User: Which surface of the MRH domain of bovine protein OS-9 does this minibinder cover?

Target: APCLLKTKDWWTYEFCYGRHIQQYHMEDSEIKGEVLYLGYYQSAFDWDDETAKASKQHRLKRYHSQTYGNGSKCDLNGRPREAEVRFLCDEGAGISGDYIDRVDEPLSCSYVLTIRTPRLCPH

Starting binder: GAPREVRRLARRLKRGEITPKEFVKEVMEILKRASPEEAEEHLAYLKRKVEEGVMSESTLHPILRIYREMKRRQ

The two are predicted to dock like this:
């Protein structure tokens, strides 16, 4: 299965669904230096399951999330890197397939990846 | 001491005058010619900027790793 890529600033982020998330630096089509793991797949929350269907907050039923943890050690805090991946509707229907929309780092070595997919759009 | 060169680069980065990639490369050049004491002062300044939320850890990380590798080769 293909992984999704996004280059932001110094890093290329590679998201491999259900397996892991990496960041690395690319120069001249080569990885330079260390490959860091933002995390390995741990769990998922599926808003289409029985729990999500019972929710009265209908507007929240259209996303999925996954957690990734136990990644490369963070030099600043000594803890493993971790990430949350949020899957949201891609209302830009002219672009097929899934892609990484955003990569955020709200706390040092804790990441949030936003993936856009047409599969989660309401009809 | 005062890490004036790095402070000036950080201001330019904040104003969008240089990219994060350019910032990393410029800081590495400063660290290469700095004494060990000066280099530690520069790194302490950058760590504070990450703690303050002004700079991301993702920007600081390559600087720390390249600097550590450079020191090990001395």
């Amino acid at each position: 299965a293909p992984c999704l890529l996004k280059t932001k600033d110094w890093w290329t982020y590679e998201f491999c669904y259900g397996r892991h998330i990496q960041q690395y630096h690319m120069e001249d089509s080569e990885i330079k230096g260390e490959v860091l793991y933002l995390g390995y797949y741990q769990s998922a929350f599926d808003w289409d399951d029985e729990t999500a269907k019972a929710s009265k907050q209908h507007r929240l039923k259209r996303y999925h999330s996954q957690t990734y943890g136990n990644g490369s050690k963070c030099d600043l805090n000594g803890r493993p890197r971790e990430a949350e991946v949020r899957f949201l509707c891609d209302e830009g229907a002219g672009i097929s397939g899934d892609y990484i929309d955003r990569v955020d780092e709200p706390l040092s070595c804790s990441y949030v990846l936003t993936i856009r997919t047409p599969r989660l759009c309401p009809h | 001491g005062a890490p004036r060169e790095v402070r000036r680069l950080a201001r330019r980065l904040k104003r969008g005058e240089i990219t994060p990639k350019e910032f990393v490369k410029e800081v590495m050049e400063i660290l290469k010619r700095a004494s060990p004491e000066e280099a530690e002062e520069h790194l302490a300044y950058l760590k504070r900027k990450v703690e303050e939320g002004v700079m991301s850890e993702s920007t600081l990380h390559p600087i720390l790793r390249i600097y550590r590798e450079m020191k090990r080769r001395q």

Expert: It covers a patch where the target's Trp10, Trp11, Leu36 and Leu76 lie among acidic residues (Asp9, Glu34, Asp75, Glu105) and the basic Arg81. The binder's helix 2 rests against Asp9 and Trp10, while helix 4 spans most of the patch. All structures and binding changes described here are computational predictions, not experimental observations.

User: The binder's Arg65, in helix 4, forms a salt bridge with the target's Glu34. What is the expected affinity change for Arg65→Asn?

Expert: A large decrease. The mutant has no reliable placement on the target, perhaps because asparagine is too short to reach Glu34. The starting sequence remains the working design.

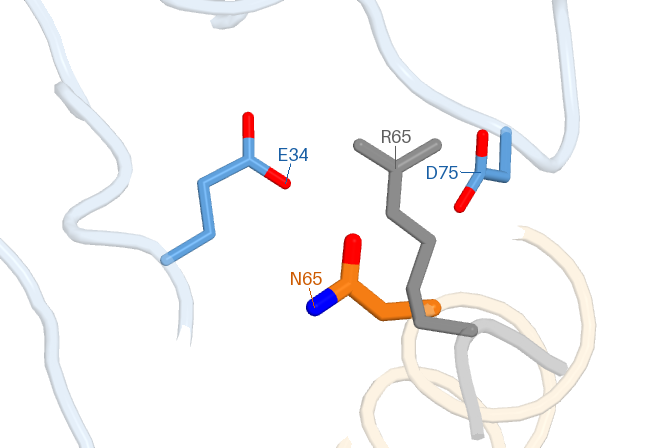
Arg65→Asn near target Glu34 and Asp75, with the old side chain gray, the new one orange and target residues blue. The close-ups each come from a single predicted structure, whose polar contacts are dashed; the description keeps to bonds found in a majority of the models.

User: The binder's loop residue Ser56 grazes target Glu105. Its neighbor Glu57, in helix 4, lies near that same acid, pairs with target Arg81 and touches Leu76, Ser108 and Cys109. Would Ser56→Tyr/Glu57→Lys help or hurt?

Expert: Neither, really, in the prediction, so neither is kept. Tyr56 makes no lasting contact, while Lys57 hydrogen-bonds to the target's Glu105 backbone and touches Leu107 and Ser108. Nearby, Glu105 trades its bonds to binder Ser58 for one to His61. Relieving charge repulsion may offset the lost salt bridge.

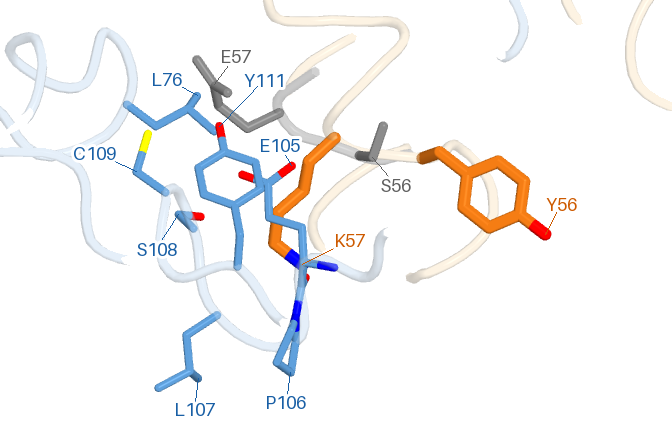
Ser56→Tyr/Glu57→Lys beside target Leu76, Glu105, Leu107 and Ser108.

User: Binder Ser58, in helix 4, makes backbone hydrogen bonds with target Trp11 and Glu105, plus a side-chain bond to Glu105. Explain what Ser58→Glu does to binding.

Expert: It severely impairs predicted binding, and no convincing complex emerges. A longer, negative side chain probably crowds the site and repels Glu105.

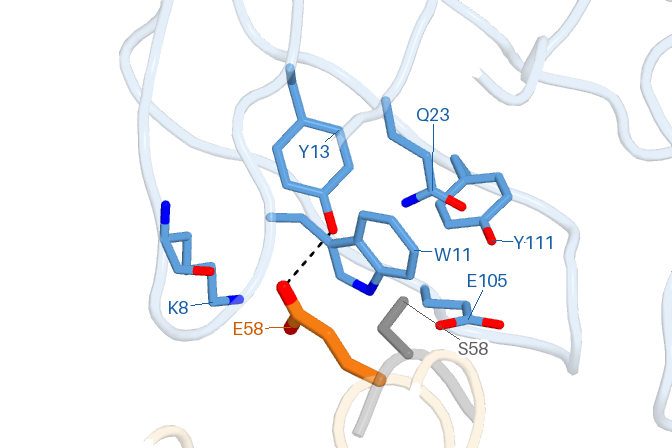
Ser58→Glu among target Trp11, Tyr13, Gln23 and Glu105.

User: Assume Glu57→Trp is introduced, removing the binder's salt bridge to target Arg81. Is binding predicted to drop?

Expert: Yes, it is predicted to drop, and the binder's position becomes uncertain. This site accommodates glutamate, or lysine in the double mutant, so the rigid bulk of the ring is a plausible cause.

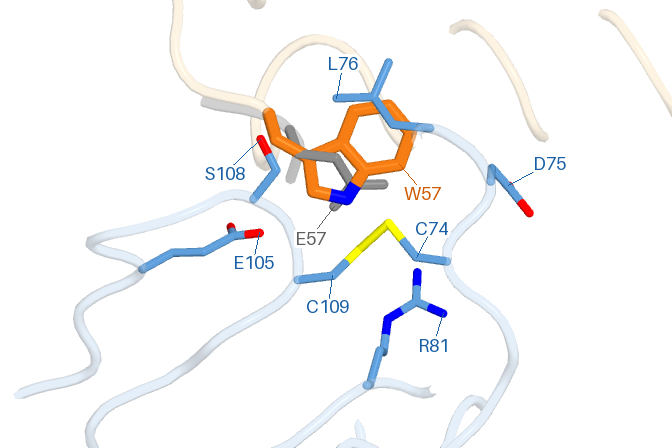
Glu57→Trp near target Leu76, Arg81, Ser108 and Cys109.

User: Binder Pro62, in helix 4, nestles against the target's Trp10 and Trp11. What affinity change is expected for Pro62→Asn?

Expert: A steep decrease, with no dependable binding geometry. Proline's compact, nonpolar ring suits aromatic faces, and a polar amide is likely a poor substitute.

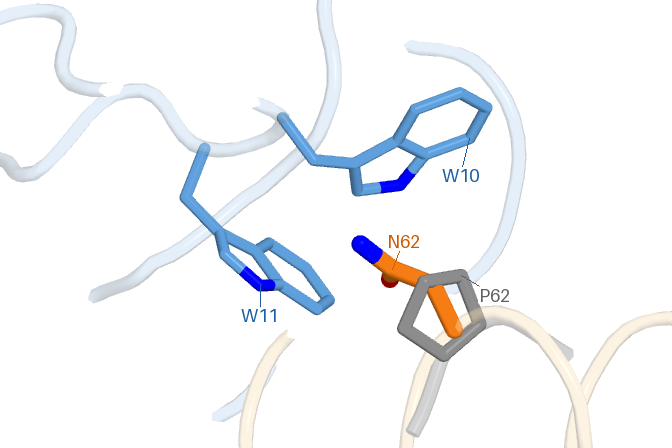
Pro62→Asn laid onto the working design's pose, by target Trp10 and Trp11.

User: Binder Pro20, in helix 2, leans on target Asp9. Would Pro20→Arg help or hurt the interaction?

Expert: It is predicted to hurt badly. Although arginine could in principle pair with aspartate, the mutant finds no clear seat. Proline may provide a close fit or shape the start of its helix.

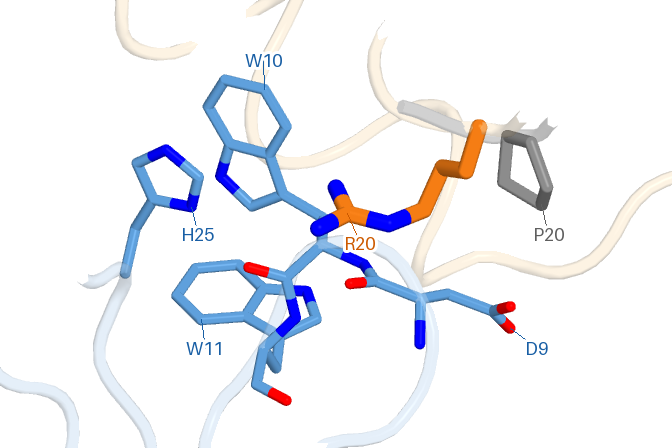
Pro20→Arg overlaid on the working design's pose, near target Asp9 and Trp10.

User: Binder Ser58 bonds to target Trp11 and Glu105, and binder Arg65 to Glu34. Explain what Ser58→Thr/Arg65→Leu does.

Expert: It impairs modelled binding and leaves the new contacts unresolved. Threonine's extra methyl may crowd its site, and leucine's side chain cannot hydrogen-bond to Glu34, but their effects cannot be separated.

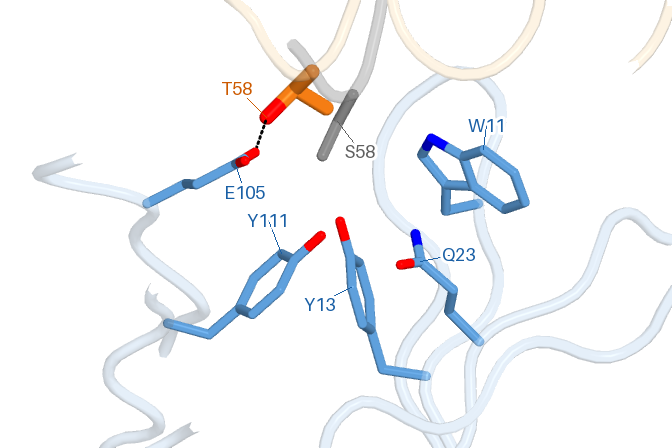
The Ser58→Thr part of the mutant, with target Trp11, Tyr13 and Glu105.

User: Assume Arg65→Gln replaces the binder's salt-bridge partner for target Glu34. Is binding predicted to drop?

Expert: No, it is predicted to rise, and the replacement enters the working design. Gln65 hydrogen-bonds to Glu34. Glutamine is one methylene longer than asparagine, which suggests that a polar group with enough reach matters more here than a positive charge.

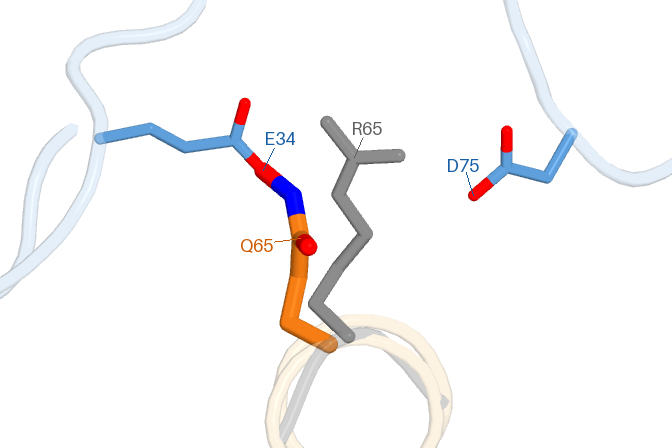
Arg65→Gln beside target Glu34 and Asp75.

User: With Gln65 in place, binder Ser58 still bonds to target Trp11 and Glu105. What is the expected affinity change for Ser58→Glu now?

Expert: Again a large decrease, without a trustworthy bound structure. The gain farther along the helix presumably does nothing to ease the meeting of two acids.

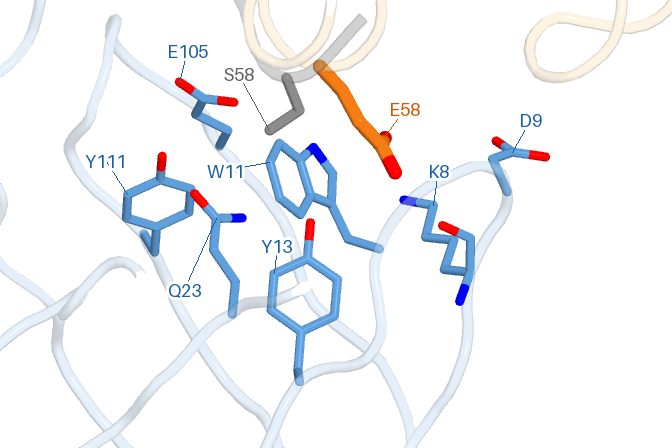
Ser58→Glu near target Asp9, Trp11, Glu105 and Tyr111.

User: Binder Leu43, in helix 3, has no regular contact with the target, unlike Ser58 with its bonds to Trp11 and Glu105. Would Leu43→Glu/Ser58→Glu help or hurt?

Expert: It hurts predicted binding greatly, and the binder cannot be placed with confidence. Ser58→Glu alone does similar damage, so this says little about position 43.

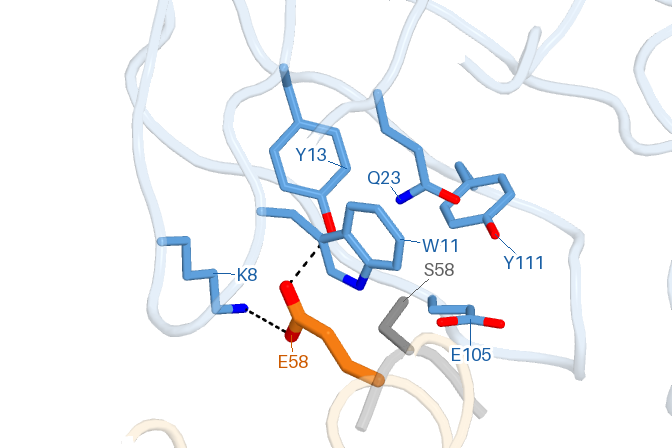
The Ser58→Glu part of the mutant, with target Trp11, Gln23 and Glu105.

User: Binder His61, in helix 4, touches target Trp11 and Leu36 and hydrogen-bonds to Arg81. Explain what His61→Gln does to binding.

Expert: It enhances predicted binding and joins the working design. Gln61 keeps the packing but bonds to target Asp75 instead. Binder Leu64 also meets Asp75, and binder Arg68 gains a salt bridge to target Glu34 as Gln65 loses its bond there. The flexible amide may let the helix settle better against these acids.

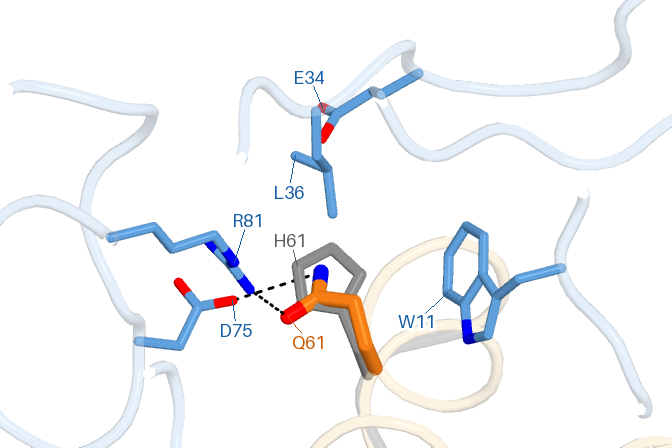
His61→Gln among target Trp11, Leu36, Asp75 and Arg81.

User: Assume Pro62→Asn is made in this updated binder, where the proline still sits on target Trp10 and Trp11. Is binding predicted to drop?

Expert: Yes, it is predicted to drop sharply, with no well-defined complex. The rearranged polar contacts apparently cannot make up for lost packing on the tryptophans.

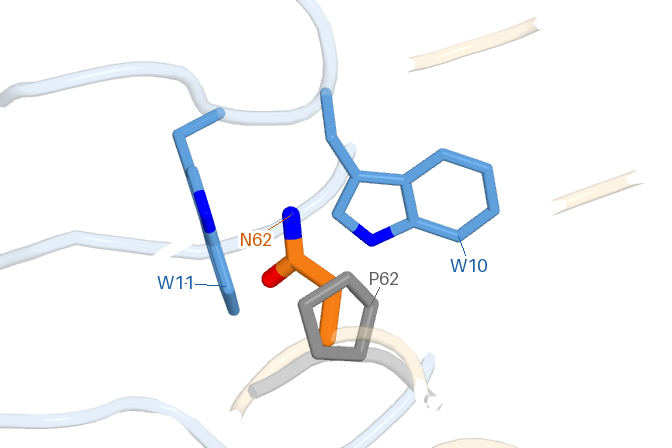
Pro62→Asn superimposed on the working design's pose, with target Trp10 and Trp11.

User: Binder Gln61 contacts target Trp11, Leu36 and Asp75, while Arg68, on the same helix, bridges to Glu34 and Asp75. What affinity change is expected for Gln61→Phe/Arg68→Glu?

Expert: A large decrease, and the docking becomes unreliable. Phenylalanine gives up a hydrogen bond, and glutamate brings negative charge toward two acids. Either or both could be responsible.

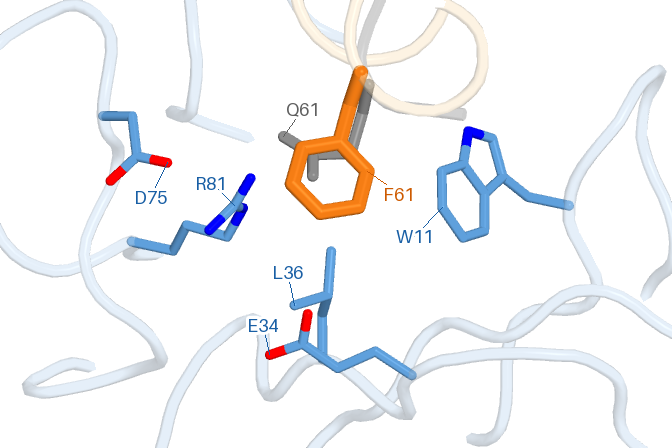
The Gln61→Phe part of the mutant, with target Trp11, Leu36 and Asp75.

User: Binder Arg8, in helix 1, makes no persistent target contact. Would Arg8→Glu help or hurt?

Expert: Neither, really: computed binding stays about level, and Arg8 is retained. Glu8 does not engage the target either, so the charge reversal is probably too distant to matter.

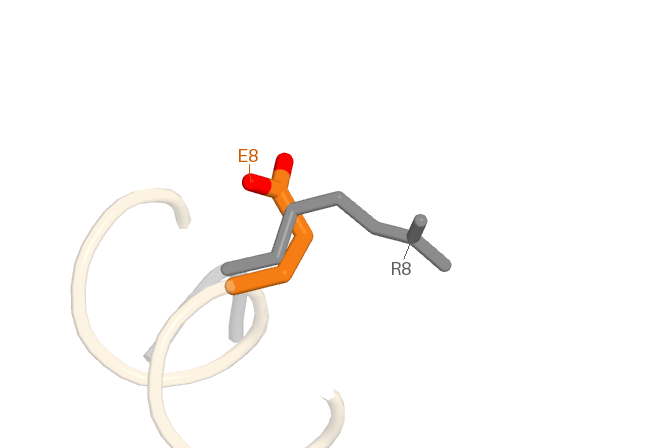
Arg8→Glu, with no target residue close enough to draw.

User: Explain what Pro62→Phe does at the binder's contact with target Trp10 and Trp11.

Expert: It strongly impairs predicted binding. Phe62 touches both tryptophans and reaches target His25, but binder Pro20 loses target Asp9, and binder Lys25 and Met28 lose Trp10. The larger ring seems to wedge helix 2 away.

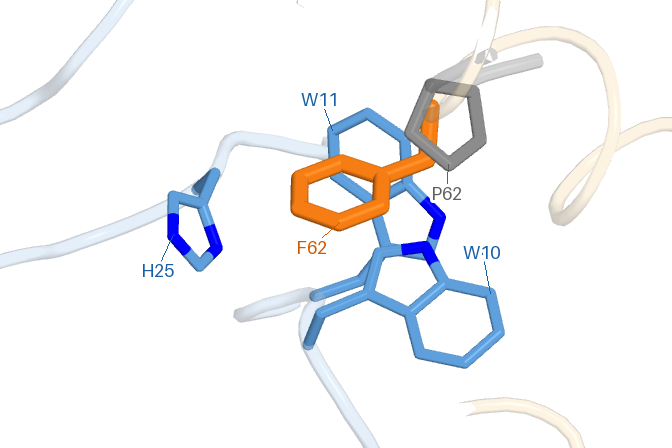
Pro62→Phe with target Trp10, Trp11 and His25.

User: Binder Met28, in helix 2, lies against target Trp10, while Ile66, in helix 4, has no stable target contact. Assume Met28→Arg/Ile66→Leu is introduced. Is binding predicted to drop?

Expert: No, it is predicted to rise, and both replacements are kept. Arg28 still rests on Trp10, and Leu66 stays off the target. Binder Gln65 gains a hydrogen bond to the target's Glu34 backbone, while binder Lys25 leaves Trp10. Arginine may make a cation–π interaction with the ring, or leucine may adjust helix packing, but neither can be credited alone.

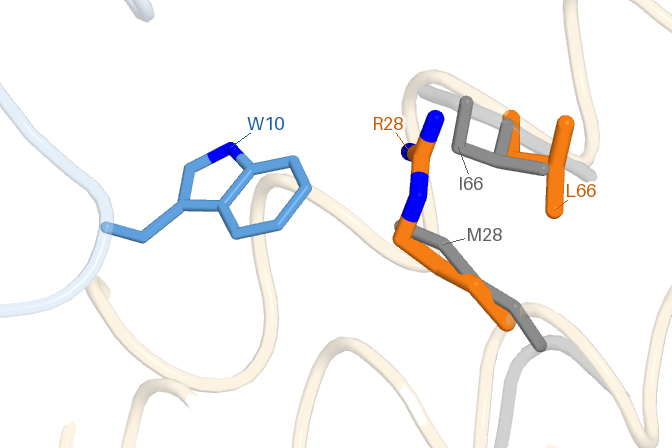
Met28→Arg/Ile66→Leu with target Trp10.

User: Which design is best overall?

Expert: The one carrying Met28→Arg/His61→Gln/Arg65→Gln/Ile66→Leu. It is predicted to bind far better than the start, with a confidently modelled interface.

Final binder: GAPREVRRLARRLKRGEITPKEFVKEVREILKRASPEEAEEHLAYLKRKVEEGVMSESTLQPILQLYREMKRRQ

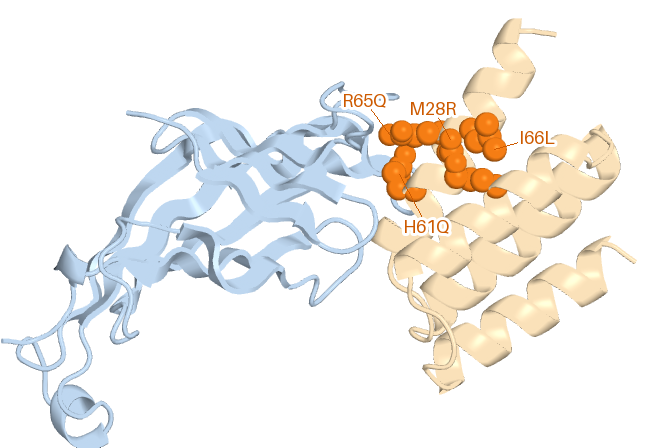
The final complex, with the target pale blue, the binder pale orange and side chains that differ from the start as orange spheres.

User: What does this target want from a binder?

Expert: The predictions favor compact residues at the close contacts: binder Pro62 on target Trp10 and Trp11, Pro20 on Asp9, and Ser58 bonded to Trp11 and Glu105. The binder's Lys21, Val24 and Arg28 complete the cover over Trp10, while its Lys47, Val50 and Glu57 meet target Leu76, with Glu57 also pairing with Arg81.

Toward the target's Glu34 and Asp75, they favor hydrogen-bond donors with reach: glutamine at binder positions 61 and 65, supported by Arg68, whose role is never tested alone. They disfavor glutamate at 58, tryptophan at 57, a short amide at 65, arginine at 20, and either a polar amide or a bulky ring in place of Pro62.